# A helical minibinder against elongation factor 1-beta

The target was elongation factor 1-beta from Methanomassiliicoccales, or possibly one domain of it. Its binding site combined strands and loops, with a hydrophobic patch lying beside polar and acidic residues.

Target sequence: MGTVAATYSLMPEDTEFDFQALIAQLPSLVPANVKVAKAEIKPLAFGLKKLETAFVMEDAPGLVDKLEEALRAVPGIQNVETEQVSLL

Starting binder, a 72-residue design with three helices: SSNFATTVRILKKNLRKYLRKLLDKYGEEKAVEIVEEDMRKNLGRELYEERMREFEKELRRQLRERRFRRRR

Target residues L44, A45, F46 and L48 formed the hydrophobic patch, while E13, D14, Q78, N79 and E81 belonged to the polar part of the site. All structures and binding outcomes described here were computed, and none was measured experimentally. Each variant was made from the running best, initially the starting binder, and compared with it.

## The binder's N-terminus and the hydrophobic patch

The first variant, S1V+S2D, replaced two binder serines that only grazed target T82 and E81, respectively. Predicted binding was reduced, and the starting design was retained. The model could not place the variant with confidence, and such marginal contacts do not explain why.

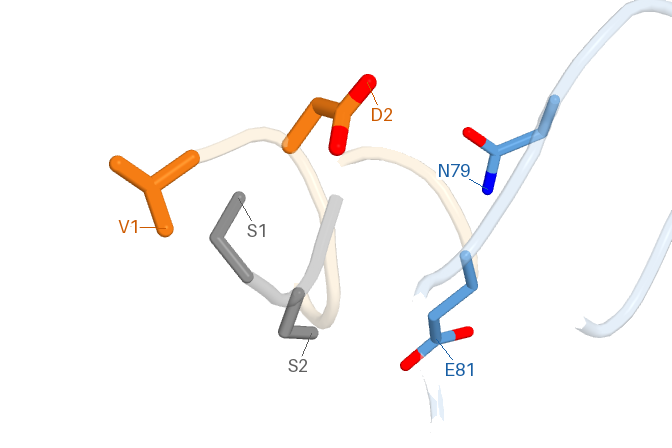
S1V+S2D overlaid on the earlier pose near target N79 and E81, with old side chains in gray, new ones in orange and target residues in blue. Only one of the repeated predictions is pictured each time, with dashes for its possible hydrogen bonds; the text goes by what most predictions agree on, which may be fewer bonds.

Y18T+D38I changed two binder residues that lay against target F46. D38 also touched target A45 and formed a hydrogen bond to the F46 backbone. The pair was predicted to be strongly deleterious and was dropped. No reliable pose emerged. Isoleucine cannot form that side-chain hydrogen bond and threonine offers much less surface than tyrosine, so either loss could have mattered.

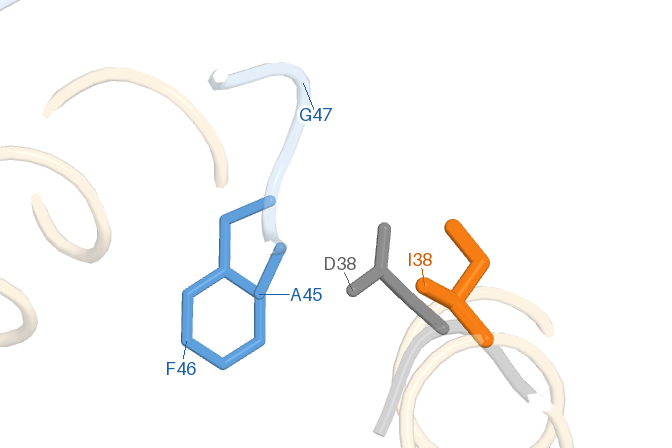
D38I overlaid on the earlier pose, beside target A45, F46 and G47.

R51M replaced an arginine in binder helix 3 that had no stable contact with the target. Predicted affinity was higher, and the variant became the running best. M51 now rested against target F46, suggesting that a flexible, nonpolar side chain suited the surroundings of this ring better than a charged one.

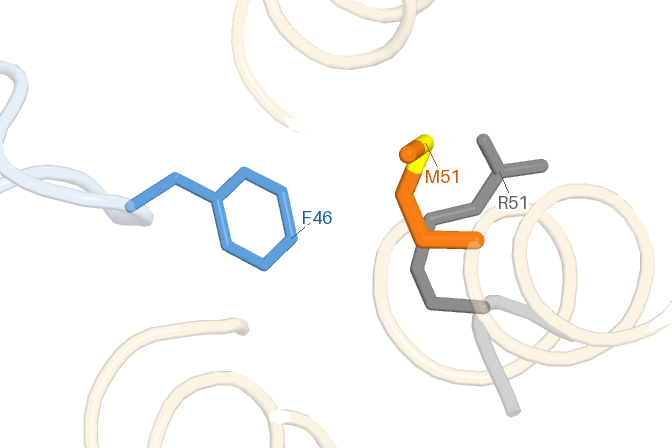
R51M beside target F46.

In L11F+R71H, the helix 1 leucine had touched target L44 and F46, whereas the helix 3 arginine had no consistent partner on the target. This variant was more likely to bind, by the model, and both replacements were carried forward. F11 kept the leucine's contacts and added target A45 and L48, while H71 made none. The broader reach of the ring across the patch was the likely cause, although the two replacements were not separated.

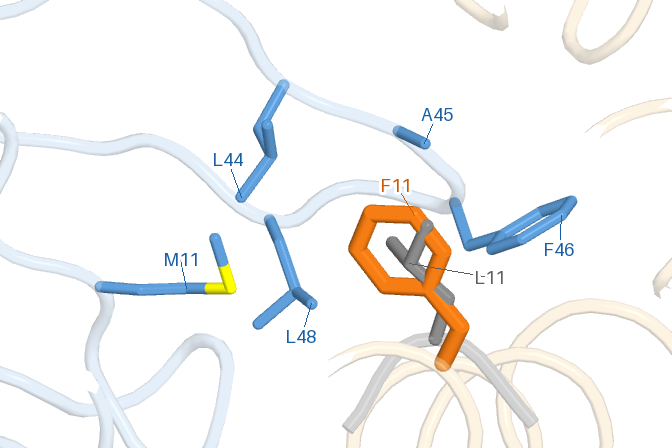
L11F among target M11, L44, A45, F46 and L48.

## Helix 1 and the target's loops

N14Y+L15Y altered adjacent binder residues. In the running best, N14 formed a hydrogen bond to the backbone of target E13 and touched target L48, and L15 met target F46. Predicted binding was greatly reduced, so neither tyrosine was kept. The binder's placement became uncertain. A bulky ring may have been unable to reproduce the short hydrogen bond of asparagine, but L15Y could also have contributed.

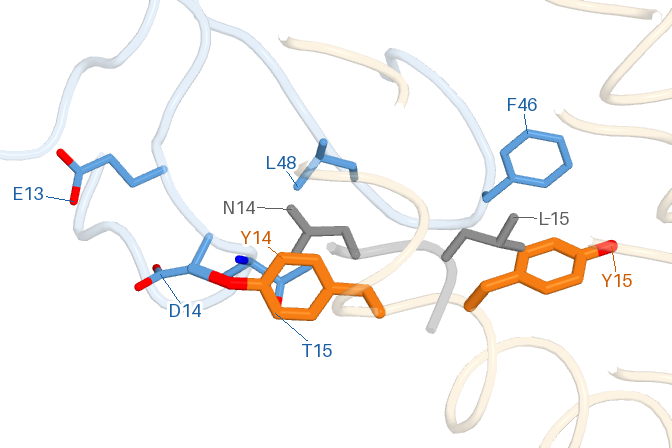
N14Y+L15Y with target E13, D14, F46 and L48.

S2P introduced proline at the start of binder helix 1, where the serine had no lasting target contact. The replacement was predicted to be neutral and was not adopted. Proline made no steady contact either, and it is generally tolerated in the first turn of a helix.

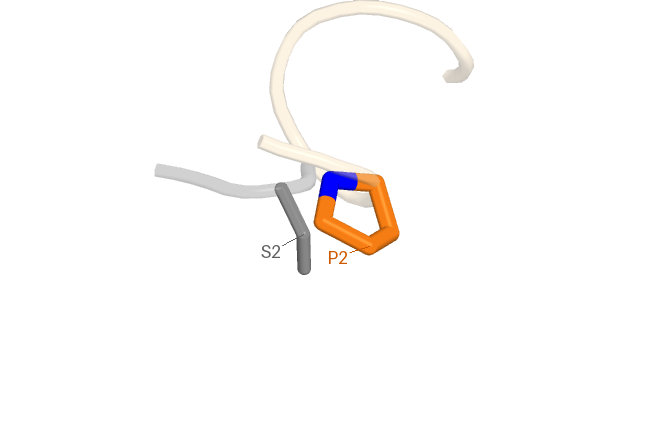
S2P, with no target residue near enough to be drawn.

T7I+N14H replaced two hydrogen-bonding residues of the binder. T7 had bonded to target N79 and touched target M11, while N14 had bonded to the target E13 backbone. Predicted affinity was much lower, and the running best stood. I7 lay against target N79 and H14 against target D14 and L48, but both hydrogen bonds were gone. Simple contact apparently did not make up for the polar interactions, though the cost could not be assigned to either position.

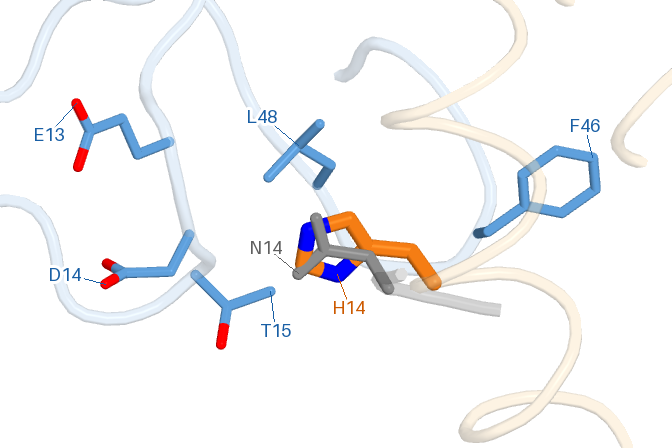
N14H with target E13, D14, F46 and L48.

F11L+D38E restored leucine where the binder's phenylalanine spanned the hydrophobic patch, and lengthened the aspartate that touched target A45 and F46. The combination was expected to reduce affinity and was set aside. L11 reached only target L44 and F46. E38 kept the hydrogen bond to the F46 backbone and the contact with A45, but no longer packed against F46. Binder N42 gained a hydrogen bond to the target L44 backbone, which seemingly did not offset the thinner packing.

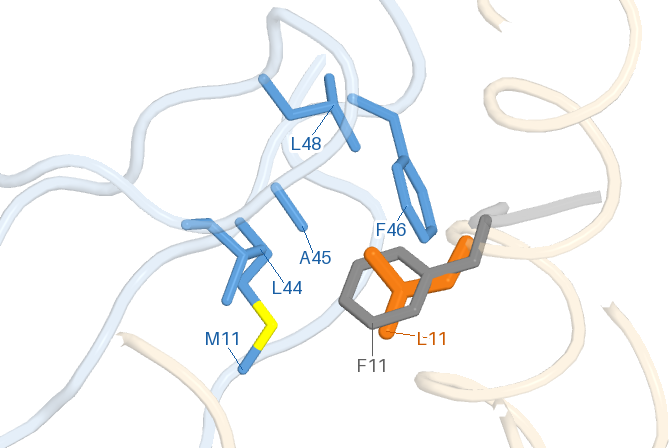
F11L among target M11, L44, A45, F46 and L48.

A5M+L15F changed a binder alanine with no stable target contact and the leucine beside target F46. Predicted binding was improved, making this the running best. F15 stayed against F46, and M5 remained out of contact. Elsewhere, binder N14 gained contact with target D14 and binder L43 with target F46, while T7 lost its hydrogen bond to target N79. Packing between the two aromatic rings plausibly helped, but L15F was not tested alone.

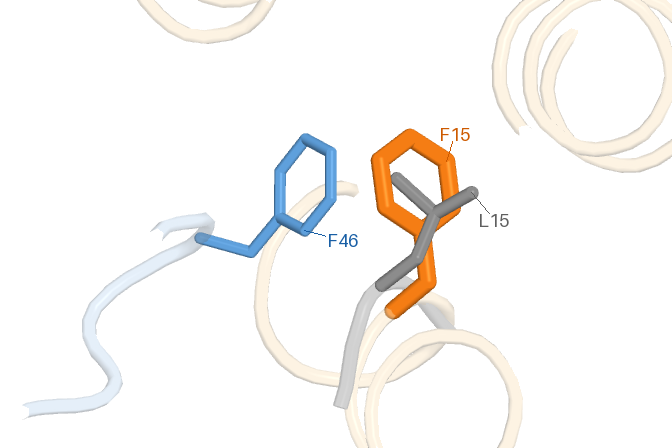
L15F beside target F46.

T7F+N14W placed two large rings on binder helix 1. By then T7 only brushed target M11 and N79, whereas N14 bonded to the target E13 backbone and touched target D14 and L48. The model rated the variant far less likely to bind, and it was discarded. It had no dependable pose. As with the earlier replacements of N14, crowding or loss of the backbone bond was a reasonable suspicion.

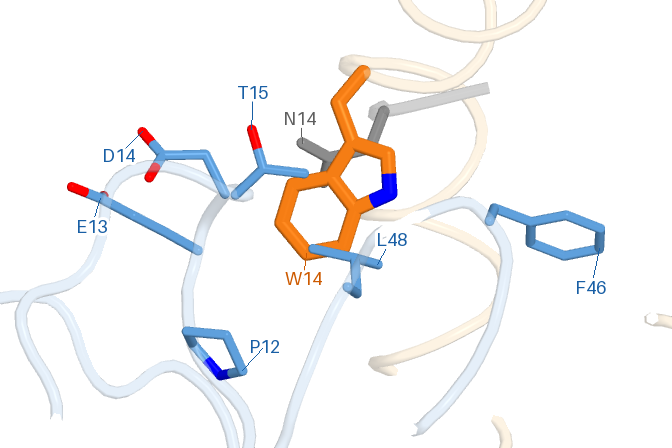
N14W overlaid on the earlier pose, near target E13, D14, F46 and L48.

## Helix 2 and the neighbouring face of helix 1

F11V+N42F exchanged the binder ring that covered target L44, A45, F46 and L48 for valine, and put a ring in place of the helix 2 asparagine touching target L44. These replacements were expected to reduce affinity sharply and were not kept. The model found no convincing arrangement of the complex. Valine probably covered less of the patch, and phenylalanine may have been too large for position 42.

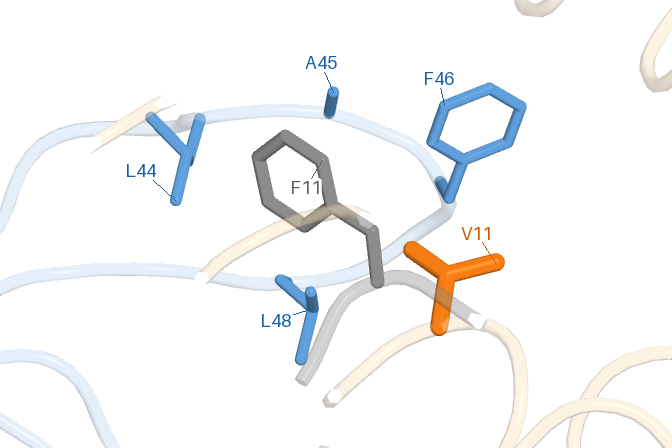
F11V with target L44, A45, F46 and L48.

In K13Y+D38Y, the binder lysine had made only glancing contact with target E13, while the aspartate lay against target F46 and bonded to its backbone. Predicted affinity was far lower, leaving the running best in place. Without a trustworthy pose the cause remained uncertain, but tyrosine would be a poor substitute for a compact carboxylate accepting a backbone hydrogen bond.

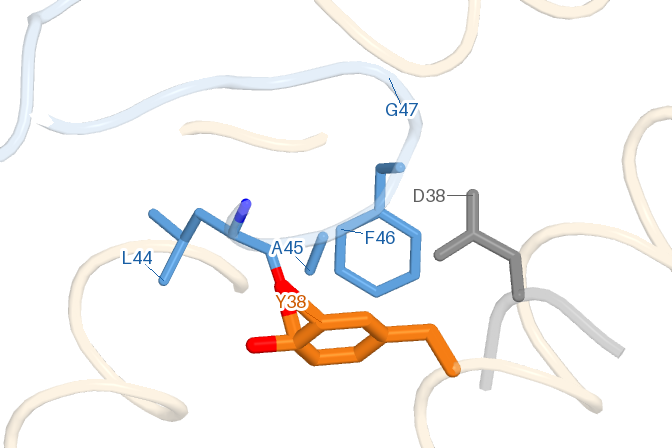
D38Y beside target L44, A45, F46 and G47.

I10L swapped the binder isoleucine that touched target Q78 for its isomer. The replacement was predicted to be deleterious, and isoleucine was retained. L10 still met Q78 and also reached target E13 and L48, so the contacts did not explain the result. Touching more residues did not by itself imply a better fit.

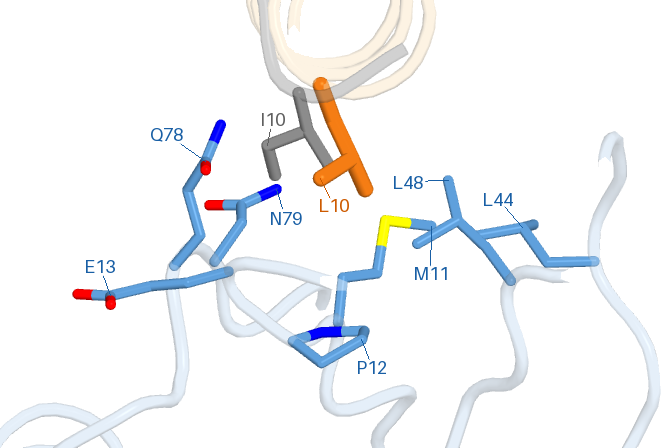
I10L with target E13, L48, Q78 and their neighbours.

R9Q+M39R altered a binder arginine that skimmed target Q78 and a helix 2 methionine that pressed against target F46. Predicted binding was severely reduced, and the variant was rejected. Its position on the target was unresolved. A charge introduced beside the F46 ring was the more plausible cause, in keeping with the earlier preference for methionine over arginine at binder position 51.

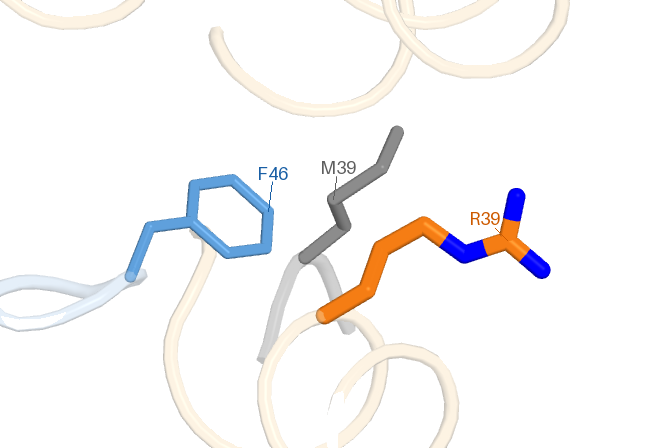
M39R beside target F46.

E33R reversed a charge on binder helix 2, at a position without a steady target contact. Predicted binding was essentially unchanged, and the glutamate stayed. The arginine found no partner on the target either, which probably explained the indifference.

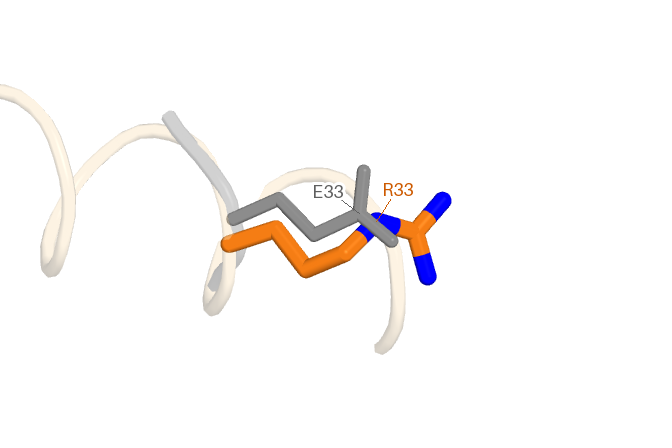
E33R, with no target residue close enough to appear.

## The side chains around target F46 and L48

N14F+M51W replaced the binder asparagine that engaged target E13, D14 and L48, together with the methionine on target F46. The variant was much less likely to bind, by the model, and was not carried forward. No pose could be assigned with confidence. Phenylalanine cannot supply the asparagine's hydrogen bond, and tryptophan may have overfilled the space beside F46.

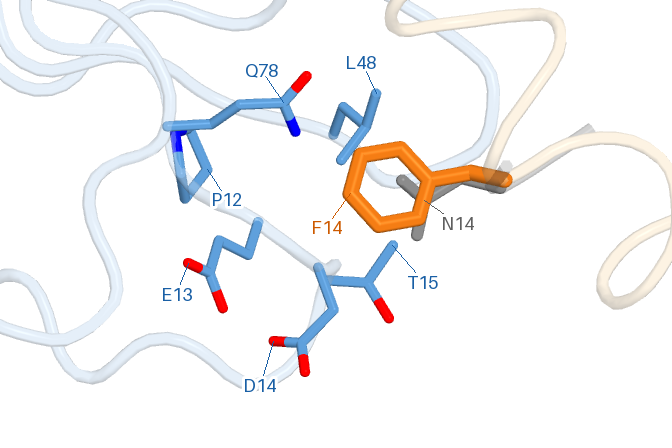
N14F near target E13, D14, L48 and Q78.

F11V alone removed the binder ring from target L44, A45, F46 and L48. Predicted affinity was lower, so F11 remained. Valine touched only L44 and F46, as leucine had, supporting the inference that this position needed the reach of a ring.

Other contacts shifted as well. Binder N3, through its backbone, and T7 regained hydrogen bonds to target N79, and N3 left target E81. Binder N14 lost target D14 and moved its hydrogen bond from the backbone of target E13 to that of F46. The predicted loss was smaller than with F11V+N42F, implying that N42F had added a cost in that pair.

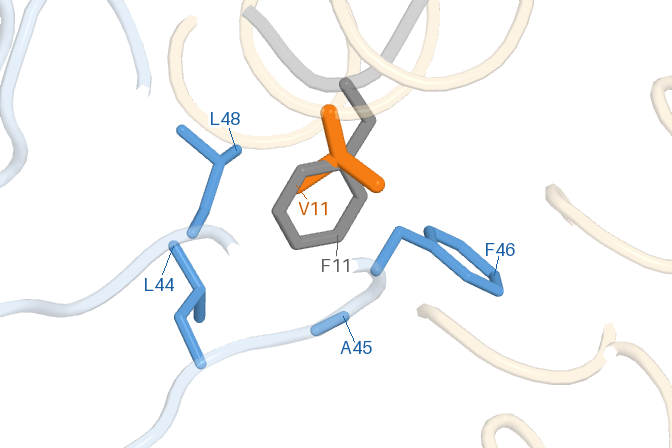
F11V facing target L44, A45, F46 and L48.

K13V+L43R changed the binder lysine that grazed target E13 and the loop leucine that rested on target F46. The pair was predicted to be highly deleterious and was dropped. The model settled on no clear pose. As with M39R, arginine had displaced a nonpolar neighbour of F46, a likely liability, although K13V could not be excluded.

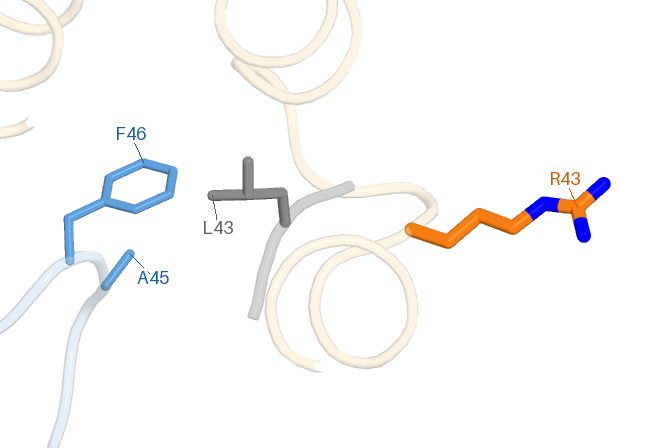
L43R overlaid on the earlier pose, beside target A45 and F46.

F11V+M39V shortened both the binder side chain spanning the patch and the methionine against target F46. Predicted binding was greatly reduced, and the running best was kept. The complex could not be modelled reliably. Because the loss exceeded that from F11V alone, M39V appeared to add to it, perhaps because valine was too short to reach F46 or less suited to a helix.

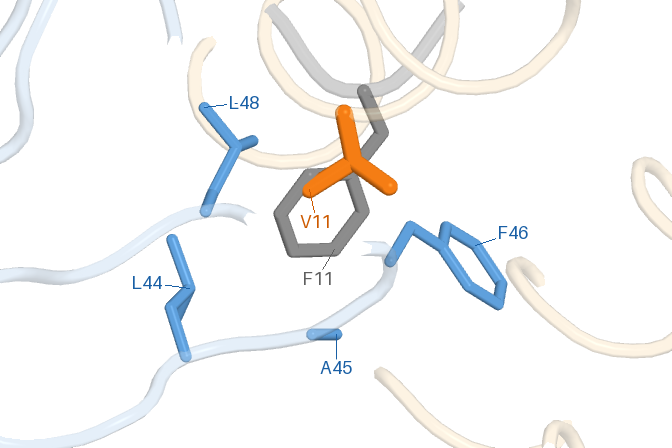
F11V shown with target L44, A45, F46 and L48.

## The interface as a whole

The best design overall was the one produced by A5M+L15F, which carried A5M+L11F+L15F+R51M+R71H relative to the start. Its predicted affinity was much higher than that of the starting binder, and its interface was modelled with confidence.

Final binder sequence: SSNFMTTVRIFKKNFRKYLRKLLDKYGEEKAVEIVEEDMRKNLGRELYEEMMREFEKELRRQLRERRFRRHR

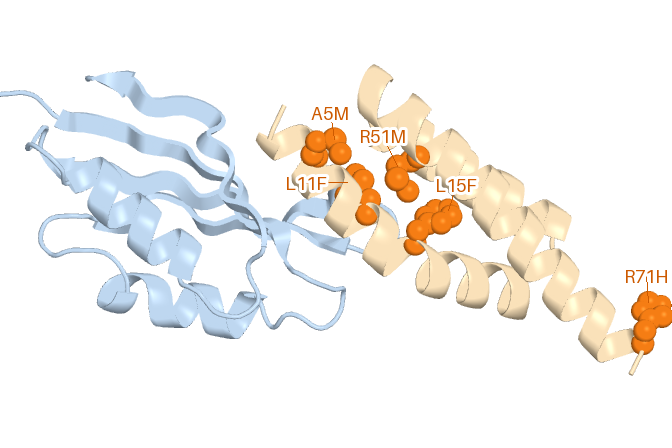
The final complex, with the target in pale blue, the binder in pale orange and the side chains that differ from the start as orange spheres.

The predictions favored a binder that surrounded target F46 with aromatic and nonpolar side chains: F11, F15 and Y18 from helix 1, M39 from helix 2, L43 from the following loop and M51 from helix 3. Single replacements supported methionine over arginine at position 51, and phenylalanine over valine at position 11, where the ring also covered target L44, A45 and L48.

Beside this cluster, the favored design kept short polar side chains. Binder N14 and D38 formed hydrogen bonds to the target backbone at E13 and F46, and N42 lay against target L44. Every variant that altered one of these three had lower predicted affinity, although each also carried a second replacement. Along the target's polar strand, binder N3, T6 and I10 met E81, N79 and Q78, respectively, with isoleucine preferred to leucine at position 10.

The predictions argued against arginine next to target F46, smaller side chains at binder position 11, rings at positions 14 and 42, and replacement of D38. Single changes away from the interface, S2P and E33R, offered no predicted gain.